# Fitting a Helical Minibinder to EAF3

A protein surface that mixes hydrocarbon with charge poses a chemical problem. A binder gains by covering nonpolar side chains, but it pays for every polar group that it takes out of water and leaves without a partner. The site considered here, on the chromatin modification-related protein EAF3 from Penicillium, is such a surface, with leucines, isoleucines and tyrosines lying among lysines, arginines and glutamates.

The target sequence is: MSSNESHVEEHTLTNIQEDSFNTRPSVRIVMPDNLKSLLVDDWEQVTKNQCVVALPSKLPVRQILRDWHEEEEPKRSGSSADEDVLEEVVAGLQEYFDKSLDKILLYRHERQQYRNLRKKFEAATGELADKGPIDVYGAEHLIRLFSSMPELIAQTNMDMQATNRLREEISKLSMWLSKNSDKYFATTYVVGESIQ

The starting binder, a three-helix protein of 79 residues, is: GPPRNLFELPYQLFDQTDTPEEFLVALYNSVDEIIPPGASPEEAEQVRQQARATVERLAKHFGVLDDDATIDELEARLQ

Computed backbone of the complex, before any changes:
Amino acid sequence: MSSNESHVEEHTLTNIQEDSFNTRPSVRIVMPDNLKSLLVDDWEQVTKNQCVVALPSKLPVRQILRDWHEEEEPKRSGSSADEDVLEEVVAGLQEYFDKSLDKILLYRHERQQYRNLRKKFEAATGELADKGPIDVYGAEHLIRLFSSMPELIAQTNMDMQATNRLREEISKLSMWLSKNSDKYFATTYVVGESIQ
Amino acid sequence: GPPRNLFELPYQLFDQTDTPEEFLVALYNSVDEIIPPGASPEEAEQVRQQARATVERLAKHFGVLDDDATIDELEARLQ
Repeated sequence: MSSNESHVEEHTLTNIQEDSFNTRPSVRIVMPDNLKSLLVDDWEQVTKNQCVVALPSKLPVRQILRDWHEEEEPKRSGSSADEDVLEEVVAGLQEYFDKSLDKILLYRHERQQYRNLRKKFEAATGELADKGPIDVYGAEHLIRLFSSMPELIAQTNMDMQATNRLREEISKLSMWLSKNSDKYFATTYVVGESIQ
Repeated sequence: GPPRNLFELPYQLFDQTDTPEEFLVALYNSVDEIIPPGASPEEAEQVRQQARATVERLAKHFGVLDDDATIDELEARLQ
């Protein structure tokens, strides 16, 4: 008995909300599918296979952000405001990555590698004394930060316009990194406990 | 001009904490700063519940918190 077909169509329409307020966020952080796959592969290597990336990365995060900045800057030459935002985002990501690495970007199995690395930084003099995680870790750890950014932003008191702009810029960086992933993602994992 | 960077709140917490455990507890305990002014008690509790879920998910993902543990249990261990 199919007597309900016309009633179902009428009920479906009553839940449509008008779009007159335009309150949806205009930009979300976009993680391209190949970066999601790389993130899952990285997670499996570290948590299931108990491997860690070989450090230092041949292309550390500082270089990745510099390369993106250099490629992106000419595209903004017509807007001083857009250039200023690019500078802010690059500088902010550099500092944020450097401060956050050992708090929220390491899986349990990686923490001994980090402690050993930190001892090297503390023993260094001169040129190495000013180095941090951003000079050692690479794209694998950078995309872990991107994956956590929506949740971290939700725990801040940023206004909506600043939040949307940050999400937009991280999405642009993610798309660029995805396009260049063969260059930046290392394929070398080592057994952490037996080597470190 | 605009501020030096867009991430100011977490920077204070990073500088004020030494371990992942301390950071995540501090992040959760900062939830009152994100409750909208004038929120009802029910709205405030919903924000707190969402913050708990968020922080616990991050903590479990990175192995700071066991899968069956809570942020309250983590905070108690730090006391």

All structures and outcomes below are computed, and none has been confirmed by experiment. Each trial makes several substitutions in the template, meaning the best design so far, so an outcome belongs to the whole set. In what follows, residues numbered up to 79 are the binder's, and those with higher numbers are the target's.

## The surface around target Ile104

Trial 1 combines F14L, F23V and L58F. In the template, Phe14 on helix 1 lies against target Tyr96, Lys99, Ser100, Lys103 and Ile104. Phe23 on helix 2 shares the last two, and Leu58 on helix 3 meets Glu151. The variant's engagement with the target is predicted to fade sharply.

The binder shifts, and Leu14 no longer reaches Ile104. Val23 keeps its neighbors, while Phe58 finds new ones, including Ile104 and Ser148. Smaller side chains at 14 and 23 may cover this surface less well, and extra bulk at 58 may displace the binder.

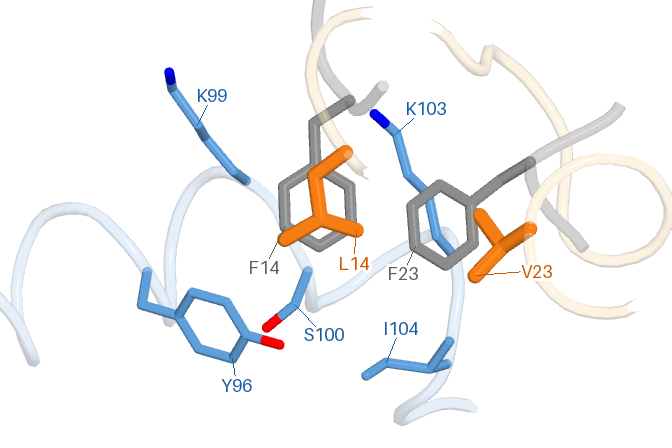
F14L and F23V, with old side chains in gray, new ones in orange, and target Tyr96, Lys99, Lys103 and Ile104 in blue. These views use one predicted model apiece and draw its polar contacts as dashes; only those that persist from model to model count as bonds in the text.

Trial 2 makes Y11H, P20Y and F62N. Tyr11 on helix 1 rests on target Glu95, Tyr96 and Lys99 and hydrogen-bonds to the Gly92 backbone. Pro20 on helix 2 touches Lys103, and Phe62 on helix 3 covers Ile104, Leu105 and Tyr107. Should the binder carry these substitutions, its predicted affinity will fall steeply.

No reliable bound arrangement emerges. A plausible cause is the exchange of two large aromatic side chains for smaller, more polar ones.

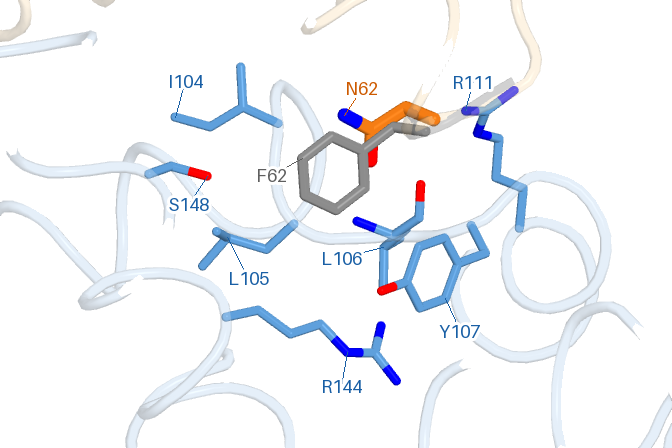
F62N, overlaid on the template's pose, near target Ile104, Leu105 and Tyr107.

Trial 3 introduces L24Y, Q50R and F62Y. Leu24 on helix 2 and Gln50 on helix 3 have no lasting target contact, whereas Phe62 adds a backbone hydrogen bond with Arg111 to its nonpolar contacts. Introduced into this binder, the set is a predicted improvement for binding, and it becomes the template.

Tyr62 keeps the old contacts, reaches Leu106 and Arg144, and pairs its backbone with that of Arg108. Tyr24 and Arg50 only graze the target. As the binder shifts, Leu6 leaves Leu166 for Leu152 and Gln155. Tyrosine plausibly suits position 62 because its ring covers hydrocarbon while its hydroxyl tolerates a polar rim, although its contribution is not isolated.

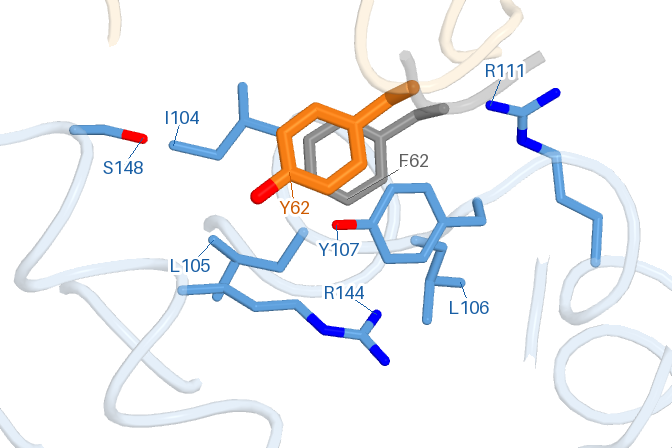
F62Y among target Ile104, Leu105, Leu106, Tyr107 and Arg144.

Trial 4 tests F14Y, H61M and G63L. Phe14 occupies its site between target Tyr96 and Ile104, His61 on helix 3 hydrogen-bonds to Tyr107, and the backbone of loop residue Gly63 bonds to Arg108. Computationally, this variant binds less favorably than the template.

Tyr14 gains a hydrogen bond to Tyr96 and Leu63 leans on Arg108, but Met61 hardly reaches Tyr107, and Tyr62 loses its bond to Arg111. The losses at the end of helix 3 may outweigh the gains.

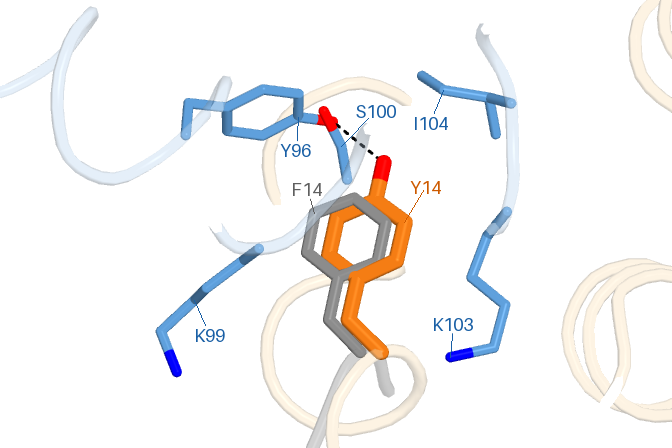
F14Y beside target Tyr96, Lys99, Ser100 and Lys103.

Trial 5 makes F14D, I34D and L58K. Phe14 covers target Tyr96 and Ile104, Ile34 on helix 2 touches Gln155, and Leu58 now lies against Leu152. The variant's predicted engagement fades greatly.

The binder has no dependable placement. Aspartate might seem a natural partner for Lys99 and Lys103, but lysine also presents a long hydrocarbon stem. Placing charges at three nonpolar contacts probably sacrifices packing and adds a cost for shedding water.

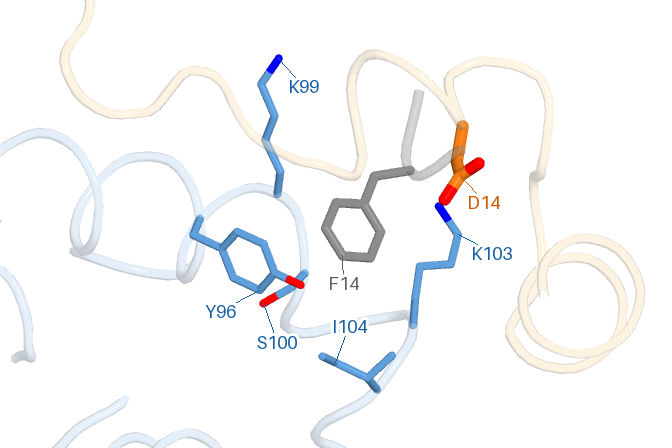
F14D, overlaid on the template's pose, near target Tyr96, Lys99 and Lys103.

## The helix bearing target Leu152 and the loop at Tyr107

Trial 6 combines L6A, Y24I and P37I. Leu6 on helix 1 contacts target Leu152 and Gln155 and shares a backbone hydrogen bond with Leu152. Tyr24 brushes Lys103 and Ile104, and loop residue Pro37 has no steady partner. Should the binder carry this set, its affinity is expected to fall.

Neither isoleucine engages the target. In a shifted pose, Ala6 only skims Ile153, Thr163 and Leu166, and neighboring Phe7 loses its backbone bonds to Tyr96 and Leu152. The leucine side chain may help hold this stretch of backbone in register.

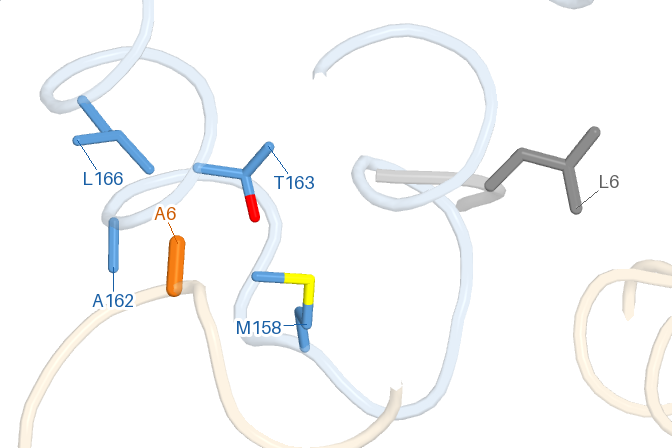
L6A, with the template overlaid on the new pose, near target Ala162, Thr163 and Leu166.

Trial 7 introduces I34A, L58A and Y62L. Ile34 meets target Gln155, Leu58 meets Leu152, and Tyr62 spans Ile104 through Tyr107. In this binder, the set is a large predicted setback for binding.

No trustworthy complex results. All three replacements are nonpolar but smaller, which suggests that hydrophobic character is insufficient without the volume and shape to fill the site.

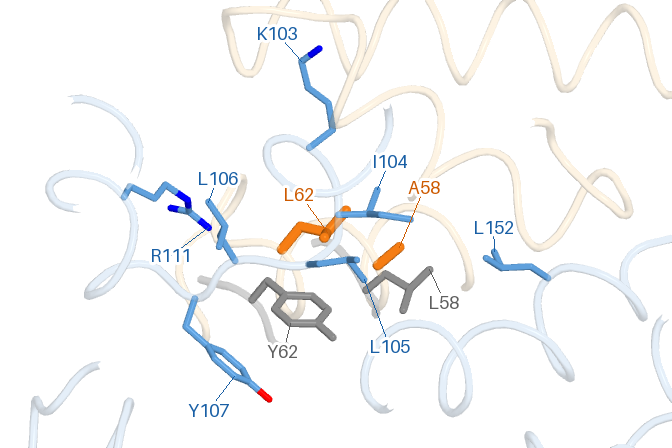
Y62L and L58A, overlaid on the template's pose, near target Ile104, Tyr107 and Leu152.

Trial 8 tests L6Y, F23R and R57K. Leu6 sits against target Leu152, Phe23 covers Lys103 and Ile104, and Arg57 on helix 3 forms a salt bridge with Glu151. Computationally, the variant binds far less favorably than the template.

Its position on the target is uncertain, so contacts cannot explain the result. Arg23 would bring positive charge close to Lys103, and Tyr6 may be too bulky for the leucine's place. Lys57 preserves charge but has less reach.

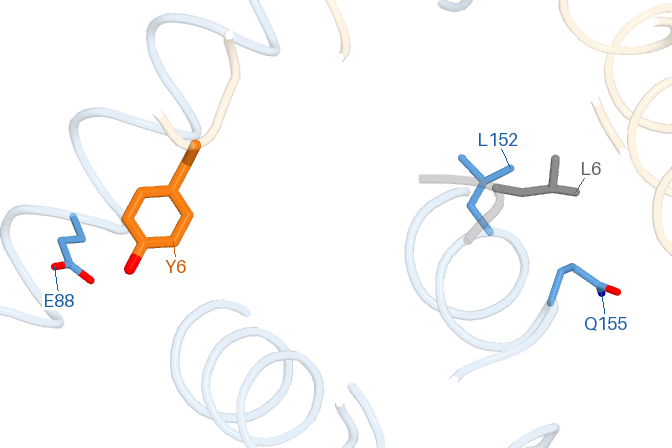
L6Y, overlaid on the template's pose, near target Glu88, Leu152 and Gln155.

Trial 9 makes I34L, R57Q and Y62E. Ile34 touches target Gln155, Arg57 pairs with Glu151, and Tyr62 lies along the Tyr107 loop. The variant's modelled engagement weakens sharply.

Leu34 and Gln57 lose steady contact. Glu62 forms a salt bridge with Arg111 and a hydrogen bond to the Leu106 backbone, but of the ring's packing partners it keeps only Ile104. The binder shifts and loses its backbone bonds to Leu152. The new ion pair apparently cannot repay these combined losses.

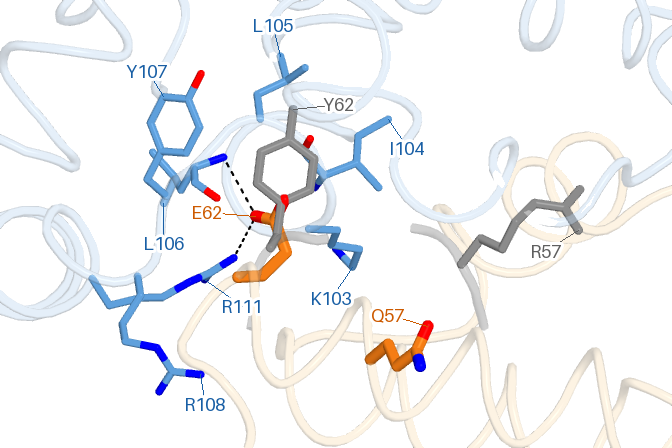
Y62E and R57Q, with target Ile104, Leu106, Tyr107 and Arg111.

Trial 10 combines P20W, I34Q and R50Y. Pro20 lightly touches target Asp102, Lys103 and Arg111, while Ile34 contacts Gln155 and Arg50 grazes it. Should the binder carry these substitutions, its computed affinity will fall.

Trp20 settles against Lys103, Arg108 and Arg111, Gln34 hydrogen-bonds to Gln155, and Tyr50 finds no lasting partner. Meanwhile the binder moves, and Leu6 loses its hold on Leu152 and Gln155. The local gains may come at the expense of the seating of helix 1.

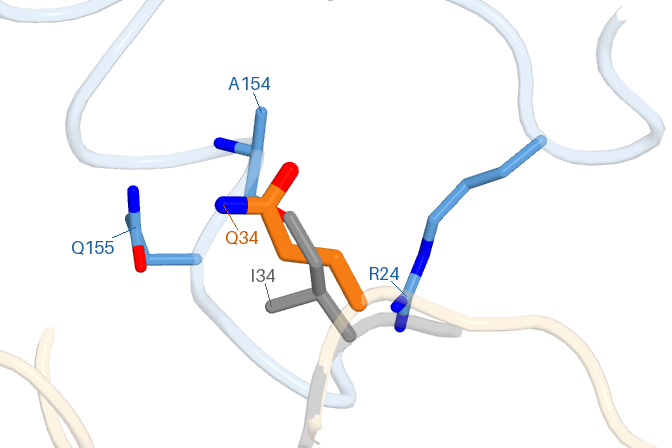
I34Q, with the template overlaid on the new pose, beside target Ala154 and Gln155.

Trial 11 introduces F7M, I34V and Y62W. Phe7 on helix 1 nestles among target Tyr96, Met149, Leu152, Ile153 and Leu166. Ile34 meets Gln155, and Tyr62 covers the Tyr107 loop. Introduced together, these substitutions are a predicted setback for binding.

Trp62 retains the tyrosine's contacts and adds a hydrogen bond to the Ile104 backbone, while Val34 touches Thr156 instead of Gln155. Met7 loses Leu166 and the backbone bonds to Tyr96 and Leu152. The contacts point tentatively to position 7, where a flexible chain replaces a rigid ring.

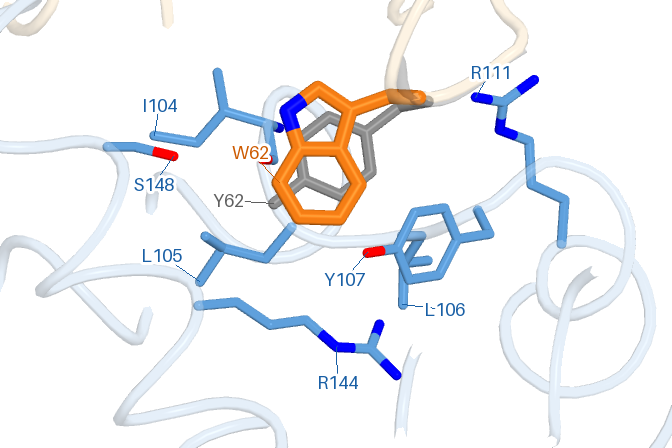
Y62W among target Ile104, Leu105, Tyr107 and Arg144.

## Binder helix 1 and the face around target Tyr96

Trial 12 tests N5S, L6W and Y11A. Loop residue Asn5 touches target Ile153 and Thr156, and Leu6 holds Leu152. Tyr11 hydrogen-bonds to Glu95 and lies across Tyr96 and Lys99. Computationally, this binder compares unfavorably with the template in binding.

Ser5 only brushes Met158, and Ala11 has no steady contact. In a shifted pose, Trp6 lodges among Val89, Met158, Ala162, Arg165 and Leu166, while Phe7 parts from Leu152. The large indole may draw helix 1 toward a different patch just as the removal of Tyr11 loosens it.

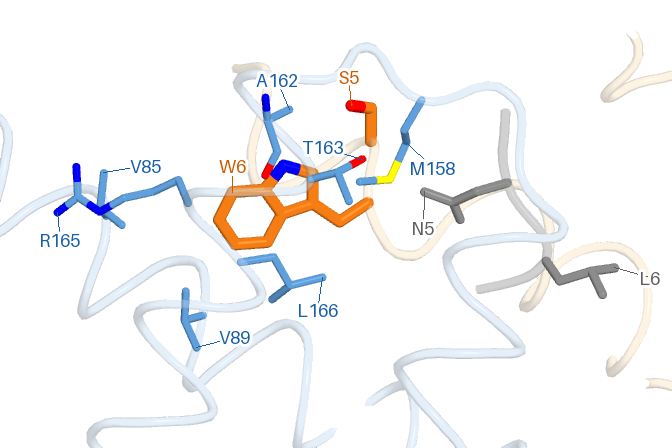
L6W and N5S, with the template overlaid on the new pose, near target Val89, Met158 and Leu166.

Trial 13 makes F14M, Y24F and R50Q. Phe14 spans target Tyr96, Lys99, Ser100, Lys103 and Ile104, while Tyr24 and Arg50 make glancing contacts. The variant's engagement with the target is expected to fade.

Met14 keeps the backbone bond to Lys103 but no longer rests against either lysine. Phe24 contacts Ile104, Gln50 has no steady partner, and a shift separates Leu6 from Leu152. A flat ring may cover the lysine stems better than methionine does, though the other substitutions could also contribute.

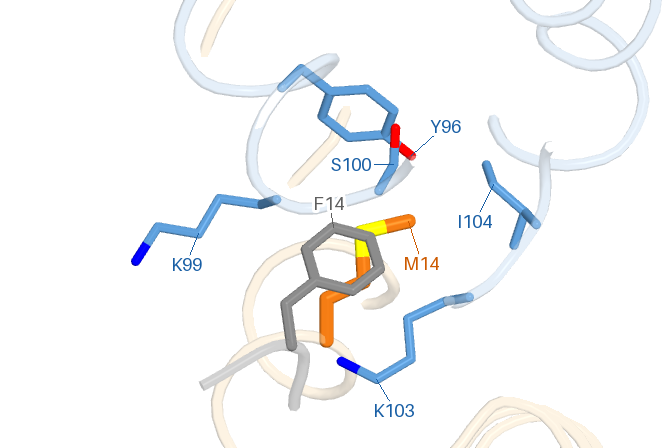
F14M beside target Tyr96, Lys99, Lys103 and Ile104.

Trial 14 combines P10A, Q12I and T70D. Pro10 on helix 1 just reaches target Tyr96. Gln12 in the same helix and Thr70 in a loop have no persistent target contact. Should the binder carry this set, its predicted affinity will rise, and the variant becomes the template.

Ala10 still only grazes Tyr96, and Ile12 and Asp70 remain without partners. Elsewhere, Asp15 gains packing against Lys99 and Pro36 against Thr156, while Leu6 and Ile34 release Gln155. These small changes do not clearly explain the gain. One possibility is that alanine, which has the backbone NH that proline lacks, steadies helix 1.

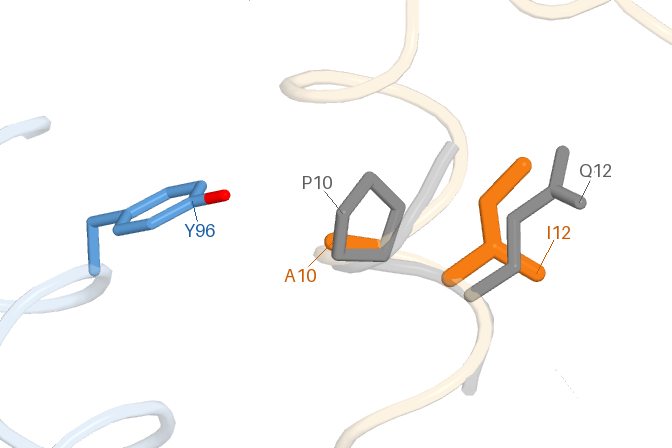
P10A and Q12I, with target Tyr96.

Trial 15 introduces L6K, Y11V and L58F. Leu6 and Leu58 both touch target Leu152, and Tyr11 engages Glu95, Tyr96 and Lys99. In this binder, the set is a severe predicted setback for binding.

Lys6 keeps Leu152 and adds hydrogen bonds to the backbones of Glu151 and Ala154. Val11 retains only Tyr96, Phe58 spreads over Ser148, Glu151 and Leu152, and the binder shifts, losing the bond between Phe7 and Tyr96. Reduced coverage at 11 and crowding at 58 are plausible causes, the latter consistent with trial 1.

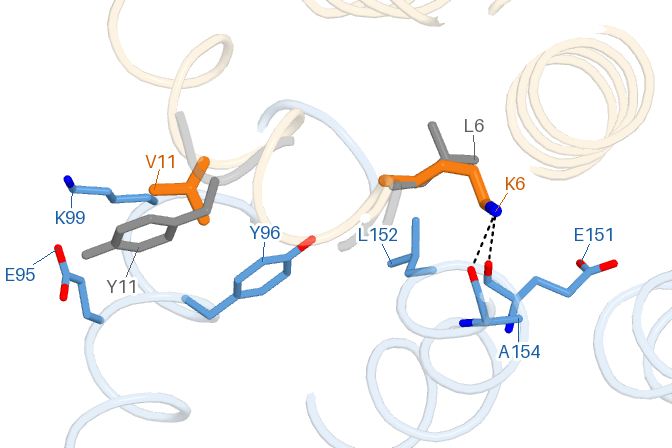
Y11V and L6K, with target Glu95, Tyr96, Lys99, Glu151 and Leu152.

## The interface as a whole

The best design is the template from trial 14. It carries L24Y, Q50R and F62Y together with P10A, Q12I and T70D, and it is predicted to bind far better than the starting binder, with a confidently modelled interface.

Its sequence is: GPPRNLFELAYILFDQTDTPEEFYVALYNSVDEIIPPGASPEEAEQVRQRARATVERLAKHYGVLDDDADIDELEARLQ

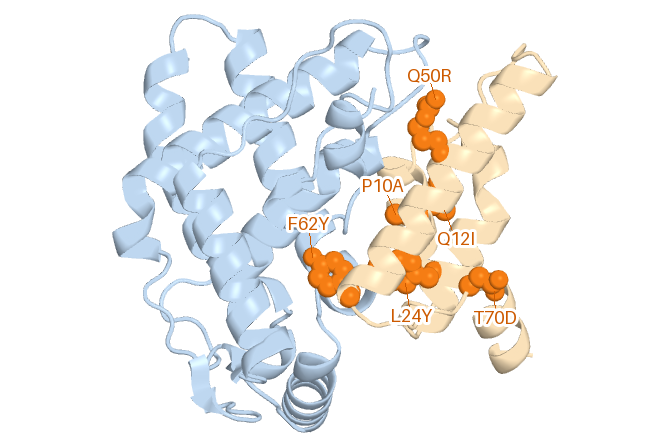
The final complex, with the target in pale blue, the binder in pale orange, and side chains that differ from the start as orange spheres.

The predictions favor a binder whose first helix presents leucine at 6 and phenylalanine at 7 to target Leu152, with their backbone hydrogen bonds intact. Tyrosine at 11 and phenylalanine at 14 and 23 then cover the surface from Glu95 to Ile104. On helix 3, they favor leucine at 58 and tyrosine at 62, where tryptophan also preserves the contacts but has no demonstrated advantage. Polar partners line the border: binder Asp15, Arg57 and Asp66 pair with target Lys99, Glu151 and Arg108, respectively, and His61 hydrogen-bonds to Tyr107.

Because the substitutions come in sets, each of these preferences is an inference. Taken together, the predictions argue against shrinking the aromatic anchors, placing charge at nonpolar contacts, or changing the size of Leu58. They also disfavor new contacts that come at the price of pulling helix 1 away from target Leu152.